Target, translin from Candidatus Woesearchaeota: MIDIKDFAEMKKKLEEFDEQRESLVSEVRNIVRLSKRIIYSVHRNDEKSSDESVAEIRKIVKATMQKVRKEPALLHSGLLKSAIQEYVEAVCFYEIIRNKRIPTHKELDVQPEHYLLGICDLTGELSRRSVNAAAGADYKTALEMKGIVSEIYDEMMQFDFANGELRKKFDSIKYEVKRLEEMALTISLDAGKLGFDGVSHGKGN

Starting nanobody (VHH): QVQLQESGGGLVQAGGSLRLSCAASGNINSNDLFGWYRQAPGKEREFVAAITDSGYTNYADSVKGRFTISRDNAKNTVYLQMNSLKPEDTAVYYCASISSGYWGQGTQVTVSS

The predicted pose of the binder on its target:
Amino acid sequence: MIDIKDFAEMKKKLEEFDEQRESLVSEVRNIVRLSKRIIYSVHRNDEKSSDESVAEIRKIVKATMQKVRKEPALLHSGLLKSAIQEYVEAVCFYEIIRNKRIPTHKELDVQPEHYLLGICDLTGELSRRSVNAAAGADYKTALEMKGIVSEIYDEMMQFDFANGELRKKFDSIKYEVKRLEEMALTISLDAGKLGFDGVSHGKGN
Amino acid sequence: QVQLQESGGGLVQAGGSLRLSCAASGNINSNDLFGWYRQAPGKEREFVAAITDSGYTNYADSVKGRFTISRDNAKNTVYLQMNSLKPEDTAVYYCASISSGYWGQGTQVTVSS
């Protein structure tokens, strides 16, 4: 009753899938490592390390996506999802600091859900940079980072997210926006922090 | 890159009202924080009011209940409604784009007794 050739074919397919999954684990580990290095390097203003790490991670993600595109189970796996979230967060953070832009999900070659999860985590990194900049009396950077977090939140409000991880991450952003707004209003109380003494200095004339 | 133009200043009697406007142009960040500041003769510049892009506001104690800051994001314009004016409110009033670090040339407000 059992078709032995059919079962042998299934065994071979499962073994090939297991090999592909083991290879993916190694690639995911590298993506996560480089993502953390990028975040760390950007916070330290280490342009050489961040540039090198971004170049390397883009190559690895491209190769990984080419391999998994043919296998839906790997493409939608929890391992890849986690790694791609960190990749999106790290590269977007890098691009904001270096180039004043956020790459699209198409430019990063990632799925919309993974991209948006990464963007939610990105607001945490921007908020930390904003607070740290204010603590170091870099009020221009603090206010700029706050503006970016607010813009992300406003644009994400256009979505109707189902209950789940993405909804939870999105909902938490409003508390960061409120915190950063309070920080910005506190900064504004001190005209000296705004450079009021140099109204004509290189700003508007 | 940002240009701010105040208007609406002038001479008014104590107890009167004025409405200041600040038109912002150039590379405006719609998420910007705007504020009003003032400087009276012989005094340092002081905070008057600020408003966030979401509409959250803060005021100096000396103007609470009398002054109202508002904004029209579609027009990139910030307003300061000044009611129950006192001679102590006499100053040059400056609009500021706080996030961008730009401010206007100022508009004179004079409150006579």

The site was a mostly helical surface of the target. Hydrophobic residues such as L143, L185, L189 and F196 lay beside a charged region containing K146, E151, D154 and E181. The nanobody met it with all three CDR loops and framework residues including Y37, F47 and W103.

Numbering is sequential along each chain, without an antibody scheme, so residues up to 113 below are the binder's and higher numbers are the target's. All structures and effects were computed, with each outcome resting on a model's assessment of the interface rather than a measurement. Each design was compared with the parent sequence, the best one up to that point.

## Design 1: T52V and Y102T

T52V in CDR2 and Y102T in CDR3 left the modelled interface about level, so the parent sequence stayed. Valine, similar in shape to threonine, kept the contacts with target E181 and L185. The shortened residue 102 lost target K203 and only grazed F196, suggesting that the tyrosine was dispensable here.

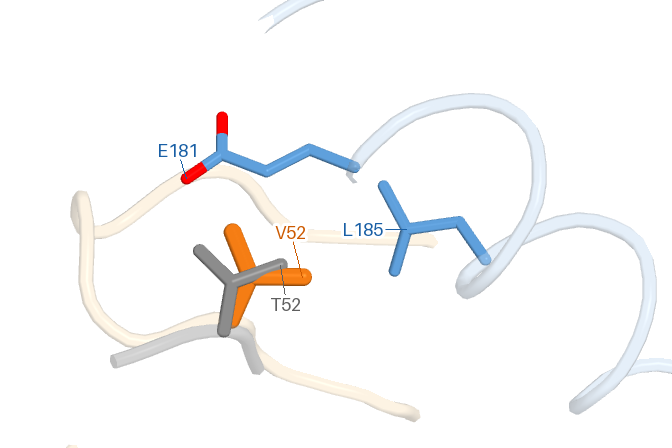
T52V beside target E181 and L185, with the old side chain gray, the new one orange and target residues blue. Throughout, dashed lines are the polar contacts of just the one model drawn; the text follows the consensus of the predictions, so the two can differ.

## Design 2: S99W

The predicted effect of S99W in CDR3 was negative, and it was dropped. Serine had rested against target L143, whereas the tryptophan variant could not be placed reliably. The rigid double ring may have been too bulky.

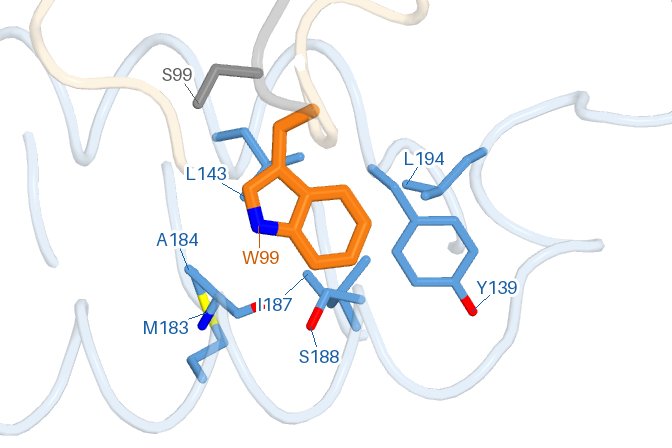
S99W laid onto the earlier design's pose, near target Y139, L143, A184 and I187.

## Design 3: S54R and N58R

With S54R and N58R, both in CDR2, the modelled interface improved, giving a new parent sequence. S54 had hydrogen-bonded to target E181. R54 lay against V177 and E181 and reached D154 to form a salt bridge. N58 had only brushed target L185 and L189, while R58 rested on both and hydrogen-bonded to T186.

The pose also shifted, and binder T52 gained a hydrogen bond to E181. Arginine offers a long stem for nonpolar contact and a positive tip for acidic partners. Both may have helped, but neither mutation was tested alone.

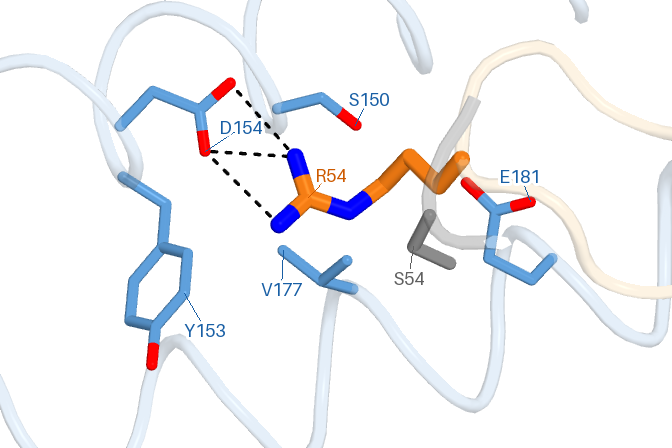
S54R with target S150, D154, V177 and E181.

## Design 4: T52E and Y102P

Combining T52E with Y102P had a strongly negative predicted effect, and neither was kept. T52 had contacted target E181 and L185, and Y102 had skimmed V199 and S200, but the variant had no dependable placement. Glutamate could have repelled E181, proline could have distorted CDR3, or both.

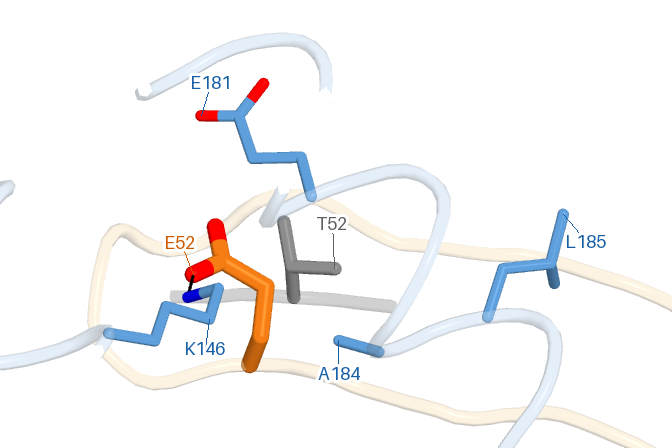
T52E near target K146, E181, A184 and L185.

## Design 5: G101R

G101R in CDR3 improved the modelled interface and joined the parent sequence. Glycine had made a backbone hydrogen bond with target S200. Arginine instead bonded to the backbone of A137 and lay against the rings of Y139 and F196. Binder I98 also gained contact with Y139, and S99 with K140. Broader coverage of this edge of the site plausibly helped in this sequence.

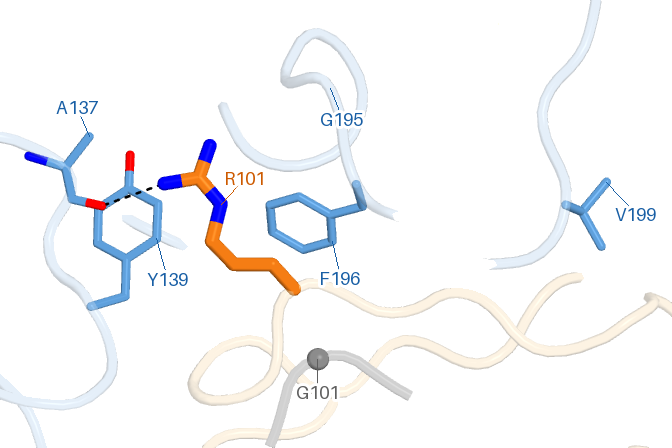
G101R with target A137, Y139 and F196.

## Design 6: A50L and Y102A

The modelled interface deteriorated sharply with A50L in CDR2 and Y102A, so both were discarded. Leucine pressed against target L185 and S188, which alanine had hardly reached. Residue 102 only grazed F196 before and after. The pose shifted, with binder T52 losing its hydrogen bond to E181 and its contact with L185, and R54 losing contact with E181. Leucine may have crowded CDR2 out of place, although Y102A could have contributed.

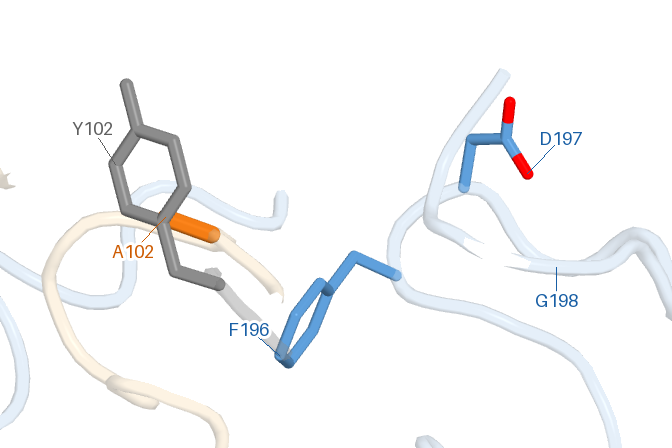
Y102A near target F196, D197 and G198.

## Design 7: N31Y and S99A

For N31Y in CDR1 together with S99A, the predicted effect was positive, and both entered the parent sequence. N31 had made only glancing contacts. Y31 covered target E144, G147 and E151 and hydrogen-bonded to E151, while binder N29 gained a hydrogen bond to E144. A99 kept serine's contact with target K140.

A helical glycine such as G147 leaves room for a ring, and tyrosine adds a hydroxyl for nearby acids. That made N31Y the likelier contributor, though the pair did not prove it.

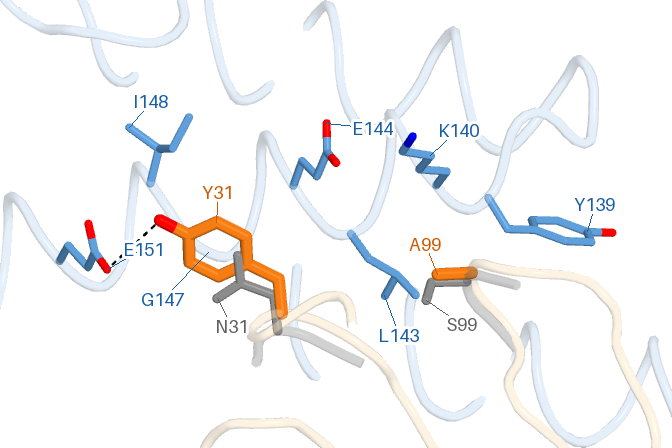
N31Y and S99A with target K140, E144, G147 and E151.

## Design 8: D32R and S97Y

D32R in CDR1 and S97Y in CDR3 had a large negative predicted effect and were not retained. D32 had brushed target L143, and S97 had brushed F196, but neither larger replacement found a lasting partner. The hydrogen bond from binder N29 to E144 and the contact from I98 to Y139 disappeared, suggesting disturbed loops.

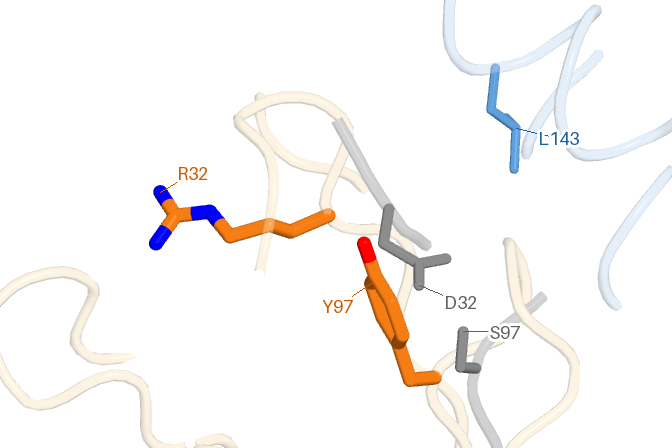
S97Y and D32R shown with target L143.

## Design 9: D53V and A99M

The predicted effect of D53V in CDR2 with A99M was neutral, and the parent sequence stood. Valine gave up a salt bridge with target K146 but removed a negative charge near E181. Residue 99 exchanged target K140 for A142, L143 and A184, a more hydrophobic setting suited to methionine. The pose shifted and CDR1 lost its hydrogen bonds to E144 and E151, so gains and losses may have cancelled.

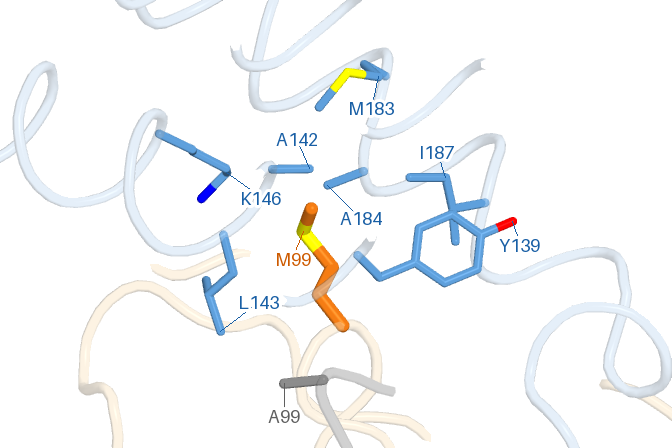
A99M with target A142, L143 and A184.

## Design 10: Y31N and R101G

Two reversions, Y31N and R101G, made the modelled interface deteriorate severely and were set aside. N31 retained target G147 but lost E144 and E151, including the hydrogen bond. G101 gave up A137, Y139 and F196, only skimming V199 and S200. With contacts removed from two loops at once, this design could not apportion the loss.

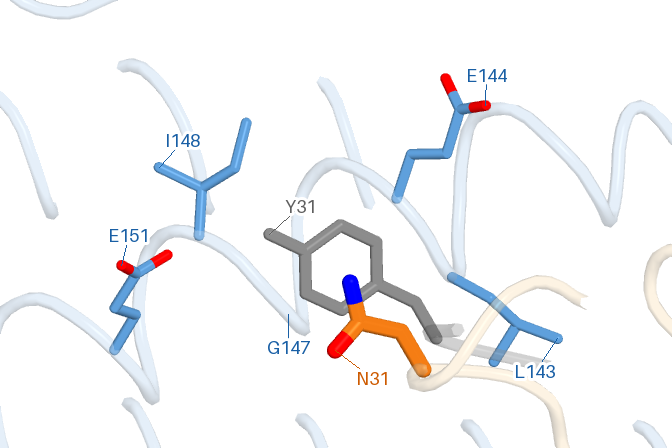
Y31N with target E144, G147 and E151.

## Design 11: Y56H and R101G

Pairing Y56H in CDR2 with R101G left the modelled interface essentially unchanged, and the parent sequence was kept. Histidine preserved tyrosine's contact with target E181 and added a hydrogen bond to it. Glycine again lost arginine's hold on A137 and Y139. Either H56 compensated, or R101 mattered less once Y31 was present. The contrast with design 10 suggested an important role for Y31.

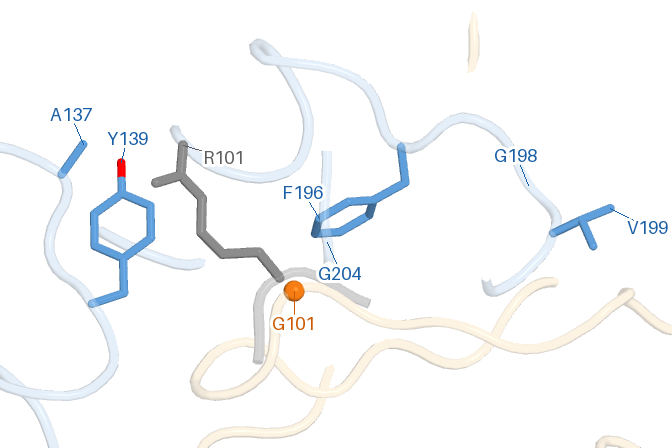
R101G near target A137, Y139 and F196.

## Design 12: S97Q and R101F

With S97Q and R101F, the modelled interface deteriorated, so neither went forward. Glutamine lost serine's faint contact with target F196. Phenylalanine touched Y139, A191 and G195 but could not reproduce arginine's hydrogen bond to A137. Binder I98 also lost Y139 and L143. Because removing R101 had been tolerated in design 11, disturbance around I98 was a plausible cause.

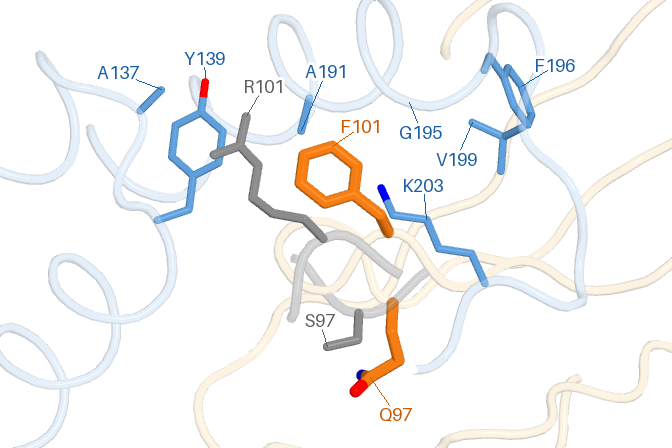
R101F and S97Q with target A137, Y139, A191, G195 and F196.

## Design 13: D32A

On its own, D32A had a negative predicted effect and was rejected. Aspartate had scarcely met target L143, and alanine had no persistent partner, so direct contacts explained little. Binder Y31 lost E144, and I98 lost Y139 and L143. As in design 8, replacing D32 may have unsettled the neighbouring loops.

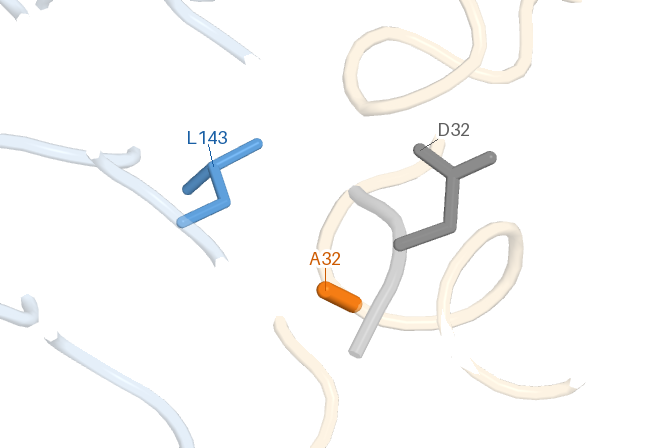
D32A near target L143.

## Design 14: I98S

I98S in CDR3 caused a steep deterioration of the modelled interface and was not adopted. Isoleucine had sat against target Y139, L143 and F196, whereas serine only grazed L143. The pose shifted, and CDR1 lost its hydrogen bonds to E144 and E151. A small polar side chain apparently left this hydrophobic patch underfilled.

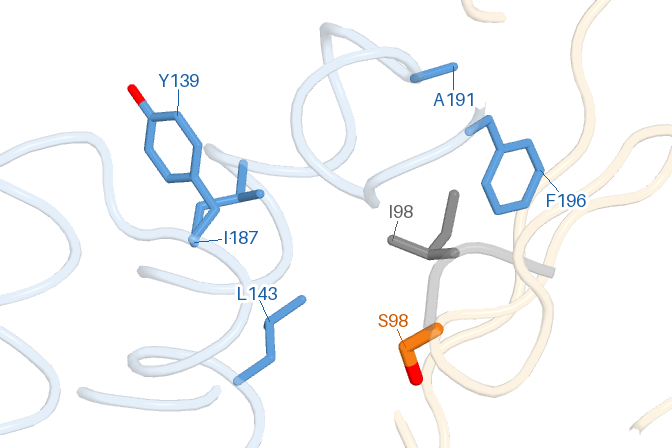
I98S with target Y139, L143 and F196.

## Design 15: I98H

I98H was neutral in its predicted effect, leaving the parent sequence in place. Histidine kept target F196 and traded Y139 and L143 for I187 and S188. Since this polar ring was tolerated, serine's problem was probably more its size than its polarity.

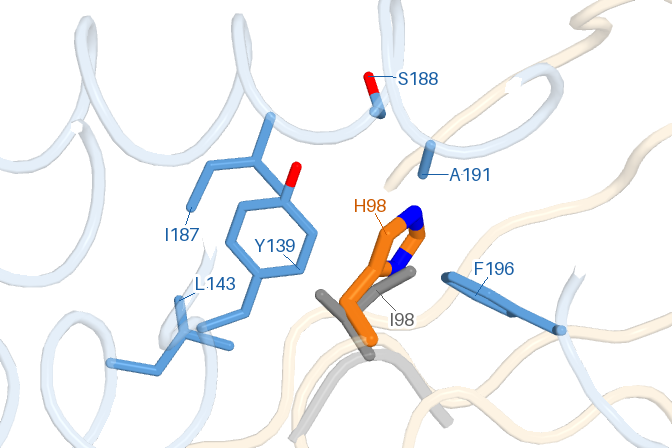
I98H with target Y139, L143, I187, S188 and F196.

## Design 16: L33A

The modelled interface held steady with L33A in CDR1, and the parent sequence remained. Alanine kept target L143 but lost A184. Leucine's extra reach seemed dispensable, perhaps offset by new contacts such as binder Y37 with A191.

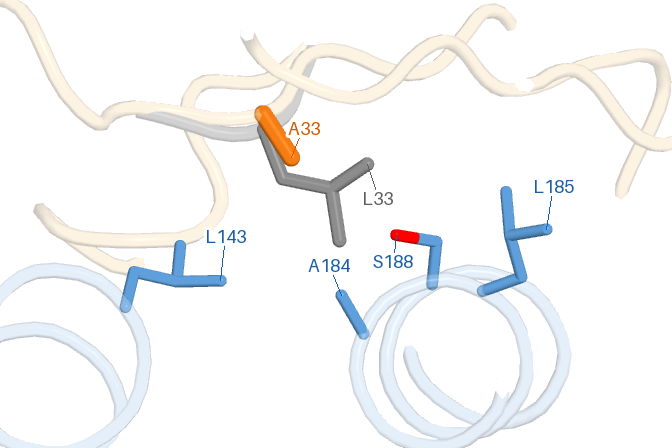
L33A with target L143 and A184.

## Design 17: I98V

I98V had no appreciable predicted effect and did not replace the parent sequence. Although one carbon smaller, valine still met target Y139, L143 and F196, apparently supplying enough bulk.

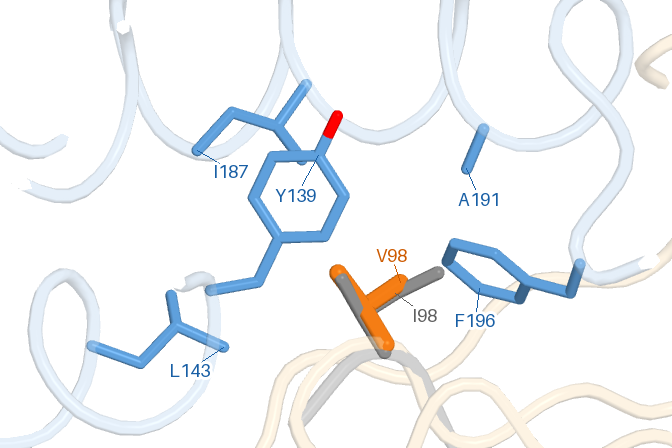
I98V with target Y139, L143 and F196.

## What the predictions favored

Design 7 was the best overall, carrying N31Y, S54R, N58R, S99A and G101R. Its modelled interface was confidently placed and greatly improved over the start.

Final sequence: QVQLQESGGGLVQAGGSLRLSCAASGNINSYDLFGWYRQAPGKEREFVAAITDRGYTRYADSVKGRFTISRDNAKNTVYLQMNSLKPEDTAVYYCASIASRYWGQGTQVTVSS

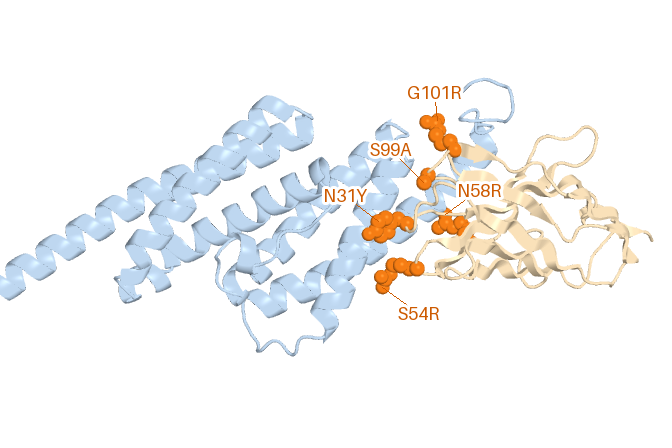
The final complex, with the target pale blue, the binder pale orange and side chains that differ from the start as orange spheres.

The predictions favored a binder that served both the acidic and hydrophobic parts of the site. Tyrosine at 31 covered target G147 and bonded to E151. The arginines at 54 and 58, favored as a pair, formed salt bridges with D154 and E181 and covered L185 and L189, respectively. Position 98 needed enough bulk to reach F196 and nearby residues, which isoleucine, valine or histidine supplied. Arginine at 101 helped beside A137 and Y139, though it was not always essential. Framework Y37, F47 and W103 contacted S188, L189 and F196 but were never varied.

The predictions argued against serine at 98, tryptophan at 99 and replacing D32, despite its minimal target contact. Glutamate at 52, leucine at 50, larger residues at 97 and proline or alanine at 102 also warranted caution, although each was tested only alongside another mutation.